# A minibinder and its mutants against succinate dehydrogenase assembly factor 2

The target was mitochondrial succinate dehydrogenase assembly factor 2 from Spirurina, possibly a single domain of it. Its binding site spanned a helix and nearby loops, where charged residues surrounded a methionine and aromatic side chains.

Target sequence: MRPHSRMLSGLGRFYSSTAVERTGEETEALRARLLYQSKKRGILENDIIIGGFAEEALSGMSREELLEYDSVINGEHMEWDLFYFMSGKKEPPKELQESAVFRRIRDYVKQKSVDVKP

Starting binder, 92 residues: GPSLLQAMLQVIAEYLEENVKDEKLAEKIRNLFDNELYDLFGEAEEKGDPSLVNKKSARRVAEKVANKFSSSEEHDIVRKIYKKMRELVRSQ

Predicted structure:
């Protein structure tokens, strides 16, 4: 069953006003930071892949998805490894294989390949 | 102290000696890492801030070195060196 994330958005209201305030305030700053960082990867291939994905996808991400995205693009893997994993030139490690956000980036790359075929 | 820089320089030299048969390539990779690590540790010393040597700056050092090469084989060597440097920072 596909989850409708809006069903869970109300849980913060039951726990504390401080948590709700921090969630909203931090989420839009996080989204803006990630959009900026996605466009400034330092290798052209990743500026295109990660930047292009971010322009299409970040506005629709929940805070949880943004935190997962942050861990993918700003985590332990250097830019060339990210490129090899996202482009399918190397098998990604299991934690990326299990990341829904990483799979969305992989799908984005696959779709762009299909779209440019003659 | 100064042992982290020496530990990083040592693990890089040992990895290259053990795993990279092309001596000219190994020397180039080692020199590139040496330059970037001396710059990083020099900045940390100048600013009096050892926390500037961390997992993110180790990643940036490795990315700068990898950017001098274009093949996946060369990038694999740099990645494995990066993982060894990253473990030294985490263990401290």
């Amino acid at each position: 069953m596909r989850p409708h994330s809006r069903m869970l958005s109300g849980l913060g209201r039951f726990y504390s006003s401080t948590a709700v305030e921090r969630t909203g305030e931090e989420t839009e700053a996080l989204r803006a930071r990630l959009l900026y960082q996605s466009k400034k990867r330092g290798i052209l291939e990743n500026d295109i892949i990660i930047g292009g994905f971010a322009e299409e996808a970040l506005s629709g991400m929940s805070r949880e998805e943004l935190l997962e995205y942050d861990s993918v693009i700003n985590g332990e893997h250097m830019e060339w490894d990210l490129f090899y994993f996202m482009s399918g030139k190397k098998e990604p490690p299991k934690e990326l294989q299990e990341s829904a956000v990483f799979r969305r980036i992989r799908d984005y790359v696959k779709q762009k390949s299909v779209d440019v075929k003659p | 102290g100064p042992s982290l820089l020496q530990a990083m320089l040592q693990v890089i030299a040992e990895y290259l000696e053990e795993n990279v048969k092309d001596e000219k390539l190994a020397e180039k990779i080692r020199n590139l890492f040496d330059n970037e690590l001396y710059d990083l540790f020099g900045e940390a010393e100048e600013k009096g801030d050892p926390s500037l040597v961390n997992k993110k700056s180790a990643r940036r050092v490795a990315e700068k070195v990898a950017n001098k090469f274009s093949s996946s084989e060369e990038h694999d060597i740099v990645r494995k060196i990066y993982k060894k440097m990253r473990e030294l920072v985490r263990s401290q």

All structures and effects described here were predicted by modelling, and none was tested by experiment.

The binder met the target through helices 3 and 4. From helix 3, Arg59, Glu63 and Ala66 lay against target Met78, and Asn67 hydrogen-bonded to target Trp80. Helix 4 reached target Glu76, Met78, Trp80, Asp81, Tyr84 and Lys90. Each mutant was made from, and compared with, the best design so far, called the reference.

## p.Ala62Met/p.Arg79Tyr

For p.Ala62Met/p.Arg79Tyr, predicted binding to the target was much lower. Binder Ala62 had only grazed target Met78, while binder Arg79 had formed a salt bridge with target Asp81. The mutant could not be placed reliably on the target. Crowding by methionine or loss of the charge pair may have contributed, but the two were not separated.

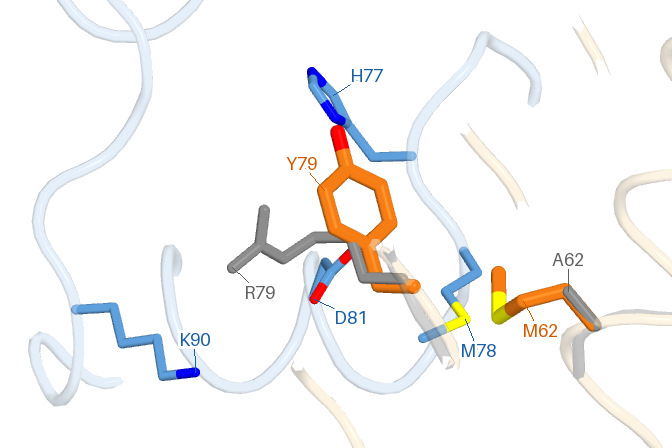
Mutations p.Ala62Met/p.Arg79Tyr overlaid on the reference pose, with old side chains gray, new ones orange, and target His77, Met78, Asp81 and Lys90 blue. These views use one predicted model apiece and draw its polar contacts as dashes; only those that persist from model to model count as bonds in the text.

## p.Ala66Leu

Introducing p.Ala66Leu into the binder sharply lowered its predicted affinity. The methyl group of this helix 3 alanine had rested against target Met78. With leucine, no dependable complex emerged, suggesting that the space could not hold three more carbons.

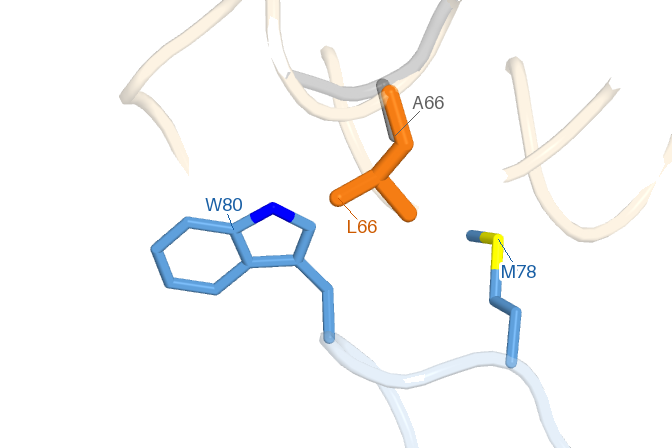
Mutation p.Ala66Leu overlaid on the reference pose, beside target Met78 and Trp80.

## p.Arg59Phe

Once p.Arg59Phe was introduced, the design became a far weaker binder in the model. Binder Arg59 had hydrogen-bonded to the backbone of target Ile73, Gly75 and His77 and paired with target Glu79. A phenyl ring supplies neither hydrogen-bond donors nor charge, which probably explained why the mutant had no convincing bound structure.

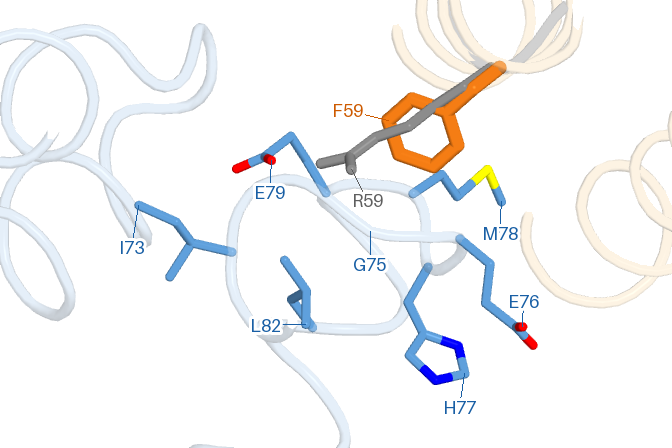
Mutation p.Arg59Phe superposed on the reference pose, near target Ile73, Gly75, His77 and Glu79.

## p.Arg59Tyr/p.Ala62Ile

For p.Arg59Tyr/p.Ala62Ile, computed binding was much lower, and the binder's placement was uncertain. A single tyrosine hydroxyl was unlikely to replace the arginine's hydrogen bonds and salt bridge, while the branched isoleucine may have crowded target Met78. The starting design remained the reference.

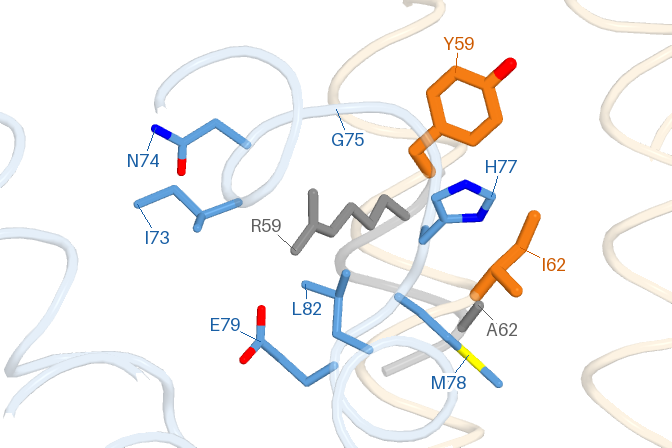
Mutations p.Arg59Tyr/p.Ala62Ile overlaid on the reference pose, near target Gly75, His77, Met78 and Glu79.

## p.Arg59Lys/p.Ser72Phe

Introducing p.Arg59Lys/p.Ser72Phe greatly raised predicted affinity, and this mutant became the reference. Binder Lys59 kept a hydrogen bond to the backbone of target Gly75 and contact with target Met78, but lost the salt bridge. On helix 4, binder Ser72 had touched only target Tyr84, whereas phenylalanine also reached target Lys90.

Elsewhere, binder Arg79 and Tyr82 settled against target Lys90 and Met78, respectively, and binder Ala66 eased away from Met78. Burial of the new ring plausibly supplied the gain, although neither mutation was examined alone.

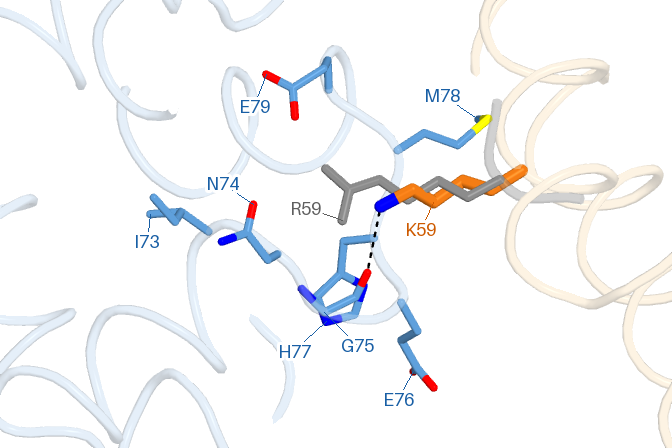
Mutation p.Arg59Lys beside the target segment from Ile73 to Glu79.

## p.Lys59Glu/p.Tyr82Glu

With p.Lys59Glu/p.Tyr82Glu in place, the design was predicted to be a far weaker binder. Binder Lys59 and Tyr82 had hydrogen-bonded to the target backbone at Gly75 and Glu76, respectively, and both had touched target Met78. No reliable complex was obtained. Glutamate side chains normally cannot donate hydrogen bonds, and target Glu76 and Glu79 probably repelled them.

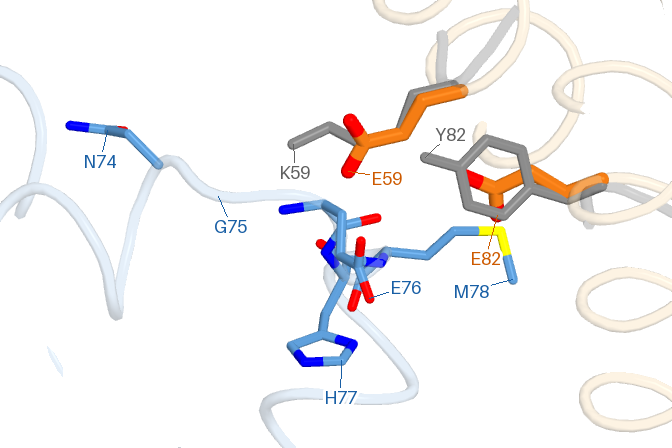
Mutations p.Lys59Glu/p.Tyr82Glu superposed on the reference pose, with target Asn74 through Met78.

## p.Tyr82Ile/p.Arg86Asn

For p.Tyr82Ile/p.Arg86Asn, modelled binding was much lower. Binder Tyr82 had linked the backbone of target Glu76 with target Met78, and binder Arg86 had formed a salt bridge with that glutamate. Neither replacement held a consistent contact, so both were probably too short to reach the loop from helix 4.

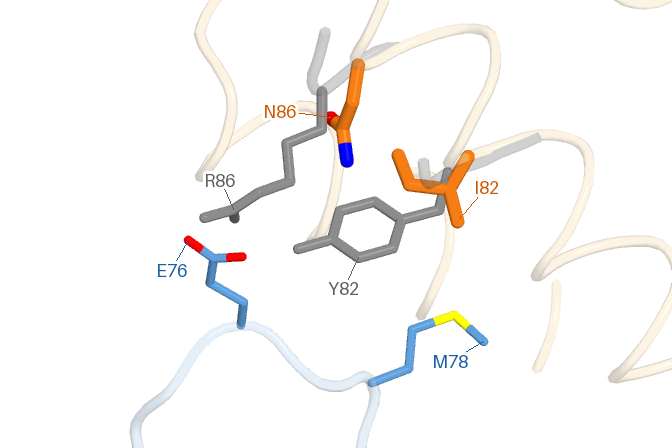
Mutations p.Tyr82Ile/p.Arg86Asn with target Glu76 and Met78.

## p.Val78Trp

Introducing p.Val78Trp sharply lowered the binder's expected affinity. Binder Val78, on helix 4, had made a nonpolar contact with target Met78. Tryptophan is also hydrophobic, but its double ring was presumably too large for this space, and the mutant had no well-defined binding position.

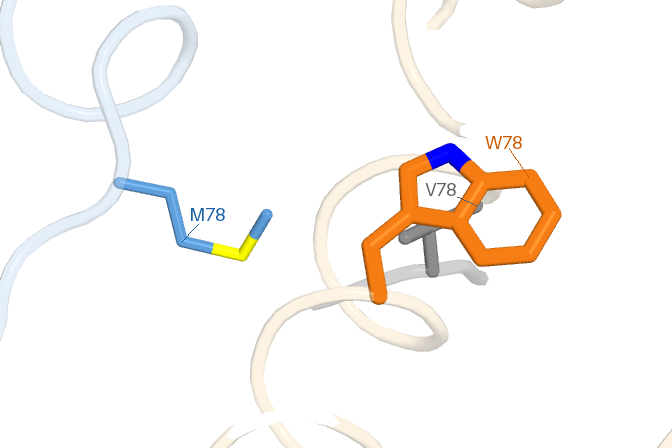
Mutation p.Val78Trp with target Met78.

## p.Ala62Tyr/p.Arg79Phe

Once p.Ala62Tyr/p.Arg79Phe was introduced, the modelled binder became far weaker. One ring replaced the small alanine next to target Met78, and the other replaced the arginine that had paired with target Asp81 and leaned on target Lys90. No trustworthy structure resulted. All three mutants that enlarged binder position 62 fared badly, hinting at limited room, though each carried a second mutation.

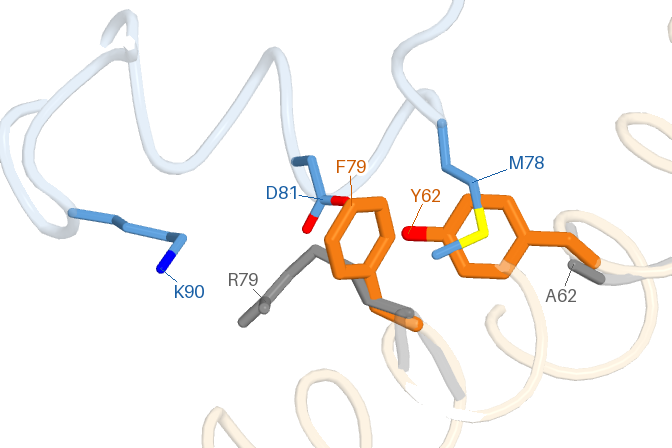
Mutations p.Ala62Tyr/p.Arg79Phe overlaid on the reference pose, with target Met78, Asp81 and Lys90.

## p.Glu63Asp

For p.Glu63Asp, predicted binding was higher, and the mutation was carried forward. Binder Glu63 had touched target Met78 and hydrogen-bonded to the backbone of target Glu79, despite their like charges. Aspartate kept these contacts and also lay against Glu79. Binder Ala62 now packed against target Met78, while binder Arg79 lost its contact with target Lys90. Removing one methylene may have let helix 3 sit closer.

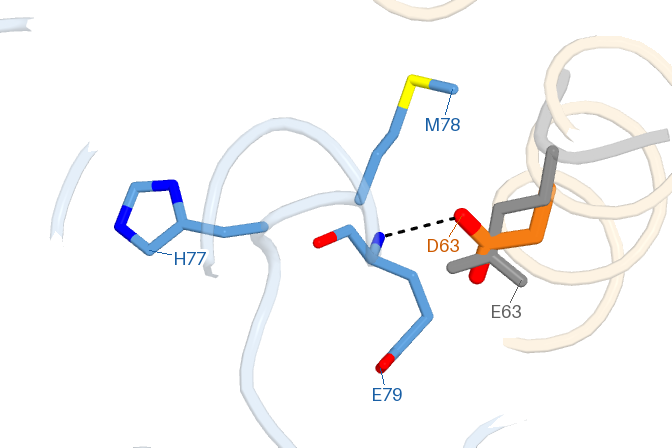
Mutation p.Glu63Asp with target His77, Met78 and Glu79.

## p.Asp63Phe

Introducing p.Asp63Phe greatly lowered computed affinity and left the bound arrangement unresolved. Phenylalanine removed the like charge near target Glu79, but could not accept a hydrogen bond from its backbone. That bond, a compact side chain, or both apparently mattered more than relief of the repulsion.

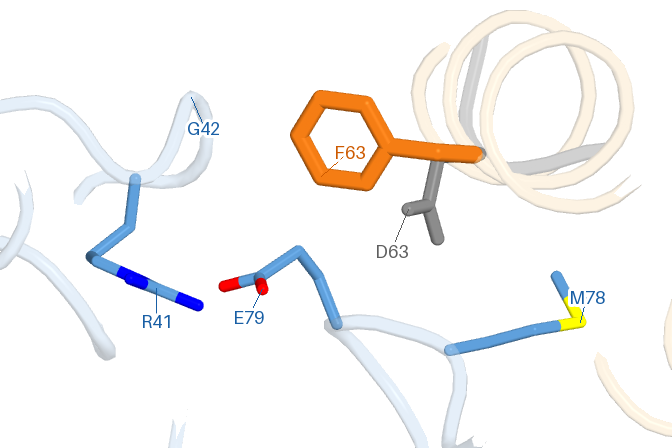
Mutation p.Asp63Phe superposed on the reference pose, with target Arg41, Gly42, Met78 and Glu79.

## p.Val78Asp

With p.Val78Asp introduced, the design became a far weaker binder by prediction. Valine had given target Met78 a nonpolar partner, and the mutant yielded no credible complex. Burying a carboxylate there would probably cost its hydration with little in return. Together with the tryptophan mutant, this suggested that both size and polarity mattered at binder position 78.

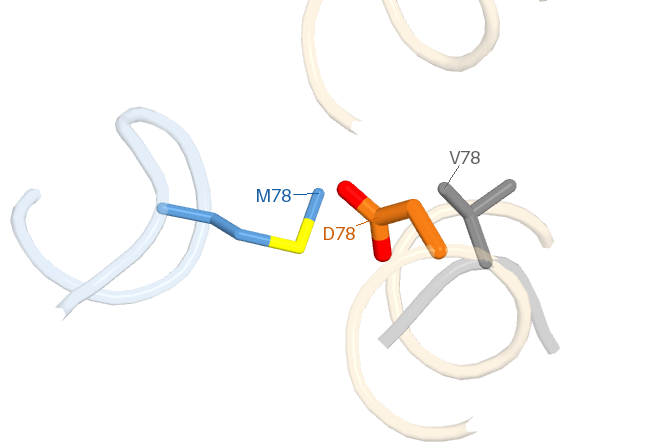
Mutation p.Val78Asp overlaid on the reference pose, beside target Met78.

## p.Phe72Glu/p.Arg79Leu

For p.Phe72Glu/p.Arg79Leu, expected binding was lower. Binder Glu72 still touched target Tyr84 but no longer Lys90. Binder Leu79 contacted target Met78 and Asp81 without the former salt bridge. Binder Asp76 gained a salt bridge to target Lys90, while binder Val78 lost its contact with target Met78. Reduced aromatic packing, or a nonpolar group beside target Asp81, could have explained the decline.

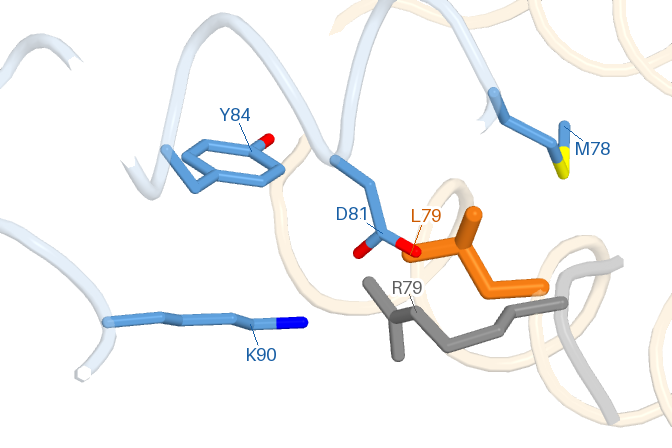
Mutation p.Arg79Leu with target Met78, Asp81, Tyr84 and Lys90.

## p.Ala66Val/p.Asn67Gln

Introducing p.Ala66Val/p.Asn67Gln sharply lowered predicted affinity. Binder Ala66 had only brushed target Met78 and Trp80, and binder Asn67 had hydrogen-bonded to that tryptophan. Valine now pressed against Trp80, while glutamine lost the bond and touched target Ile43 instead. Even modest enlargement of these helix 3 residues seemed to disturb the fit.

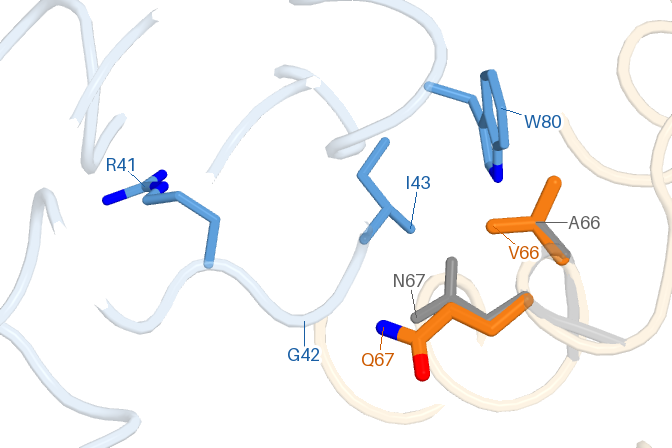
Mutations p.Ala66Val/p.Asn67Gln, with the old binder laid onto the new pose, near target Arg41, Gly42, Ile43 and Trp80.

## p.Arg79Ser/p.Arg86His

Once p.Arg79Ser/p.Arg86His was introduced, the design became a tighter binder in the model and was kept as the reference. Binder Arg79 had paired with target Asp81 but stood near the like charge of target Lys90. Serine hydrogen-bonded to both. Binder His86 still lay against target Glu76, with a hydrogen bond replacing the salt bridge.

Binder Lys55 and Asp76 also gained salt bridges to target Glu76 and Lys90, respectively, and binder Phe72 reached target Lys89. A hydroxyl, able to donate and accept, may have suited a site between opposite charges, but its contribution was not isolated.

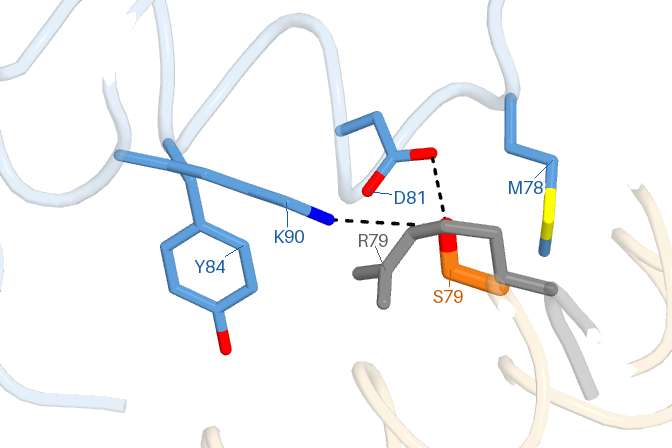
Mutation p.Arg79Ser with target Met78, Asp81, Tyr84 and Lys90.

## p.Ser70Lys

For p.Ser70Lys, predicted binding was about steady, and the reference was retained. Neither serine nor lysine made a lasting target contact from this binder loop, so the added charge probably faced solvent.

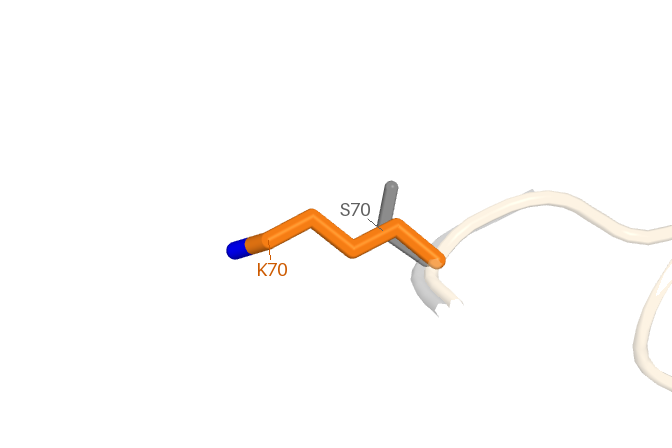
Mutation p.Ser70Lys, with no target residue close enough to be drawn.

## p.His75Arg/p.Lys83Arg

Introducing p.His75Arg/p.Lys83Arg kept computed affinity about the same, and neither mutation was carried forward. Like the histidine, binder Arg75 lay against target Trp80 and Tyr84 and hydrogen-bonded to the latter. Further along helix 4, position 83 exchanged a salt bridge with target Asp81 for one with Glu76, adding a hydrogen bond to target His77. Binder Lys55, Lys59 and His86 each lost an interaction with target Glu76, so gains and losses may have cancelled.

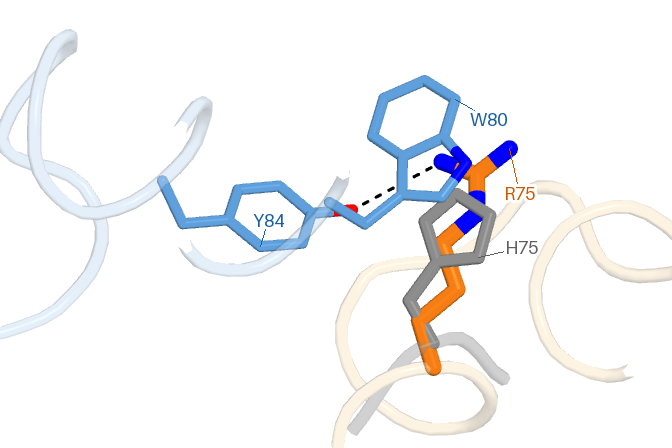
Mutation p.His75Arg with target Trp80 and Tyr84.

## p.His75Val

Once p.His75Val was introduced, the design was predicted to be a weaker binder. Valine still touched target Trp80 and Tyr84 but lost the hydrogen bond to the tyrosine. Target Met78 gained a contact with binder Ser79 and lost one with binder Asp63. Because histidine and arginine both made the hydrogen bond and fared similarly, its loss was a likely cause.

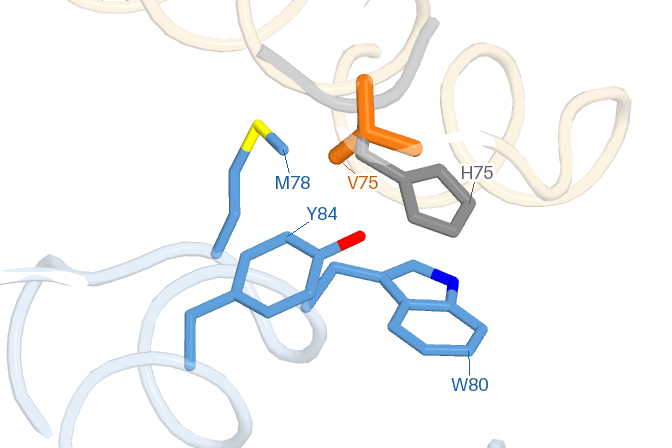
Mutation p.His75Val with target Met78, Trp80 and Tyr84.

## The final design: p.Arg59Lys/p.Glu63Asp/p.Ser72Phe/p.Arg79Ser/p.Arg86His

The best design overall combined these five mutations. It had a confidently modelled interface and was predicted to bind far better than the starting design.

Final sequence: GPSLLQAMLQVIAEYLEENVKDEKLAEKIRNLFDNELYDLFGEAEEKGDPSLVNKKSAKRVADKVANKFSSFEEHDIVSKIYKKMHELVRSQ

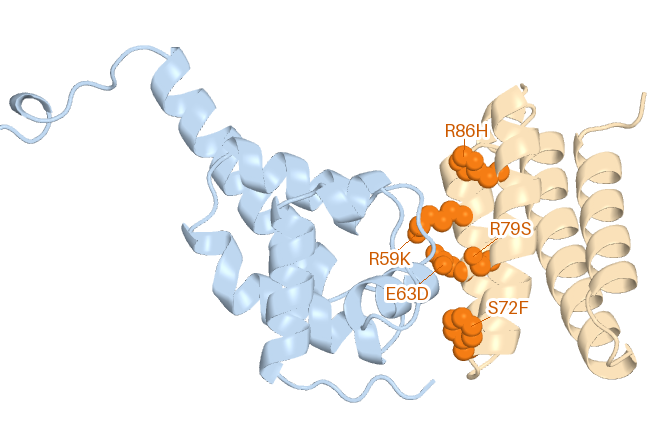
The final complex, with the target pale blue, the binder pale orange, and side chains that differ from the start as orange spheres.

## What the predictions favored

The predictions favored a close fit around target Met78, with small Ala62 and Ala66 and compact, nonpolar Val78 on the binder. Around this core, binder Asp63 and Tyr82 hydrogen-bonded to the target backbone, and position 59 did best with a long, positive side chain.

At target Trp80 and Tyr84, the preferred binder offered a hydrogen bond from Asn67, an aromatic ring at 72, and a residue at 75 that could both pack and hydrogen-bond. At the charged edges, binder Asp76, the small, polar Ser79 and Lys83 complemented target Asp81 and Lys90, while binder Lys55 and His86 engaged target Glu76.

Single mutations argued against bulk at binder positions 66 and 78, a carboxylate at 78, phenylalanine at 59 or 63, and valine at 75. Paired mutations argued, less directly, against enlarging 62 or 67, acids at 59, 72 or 82, large hydrophobic groups at 79, and side chains at 82 and 86 too short to reach the target.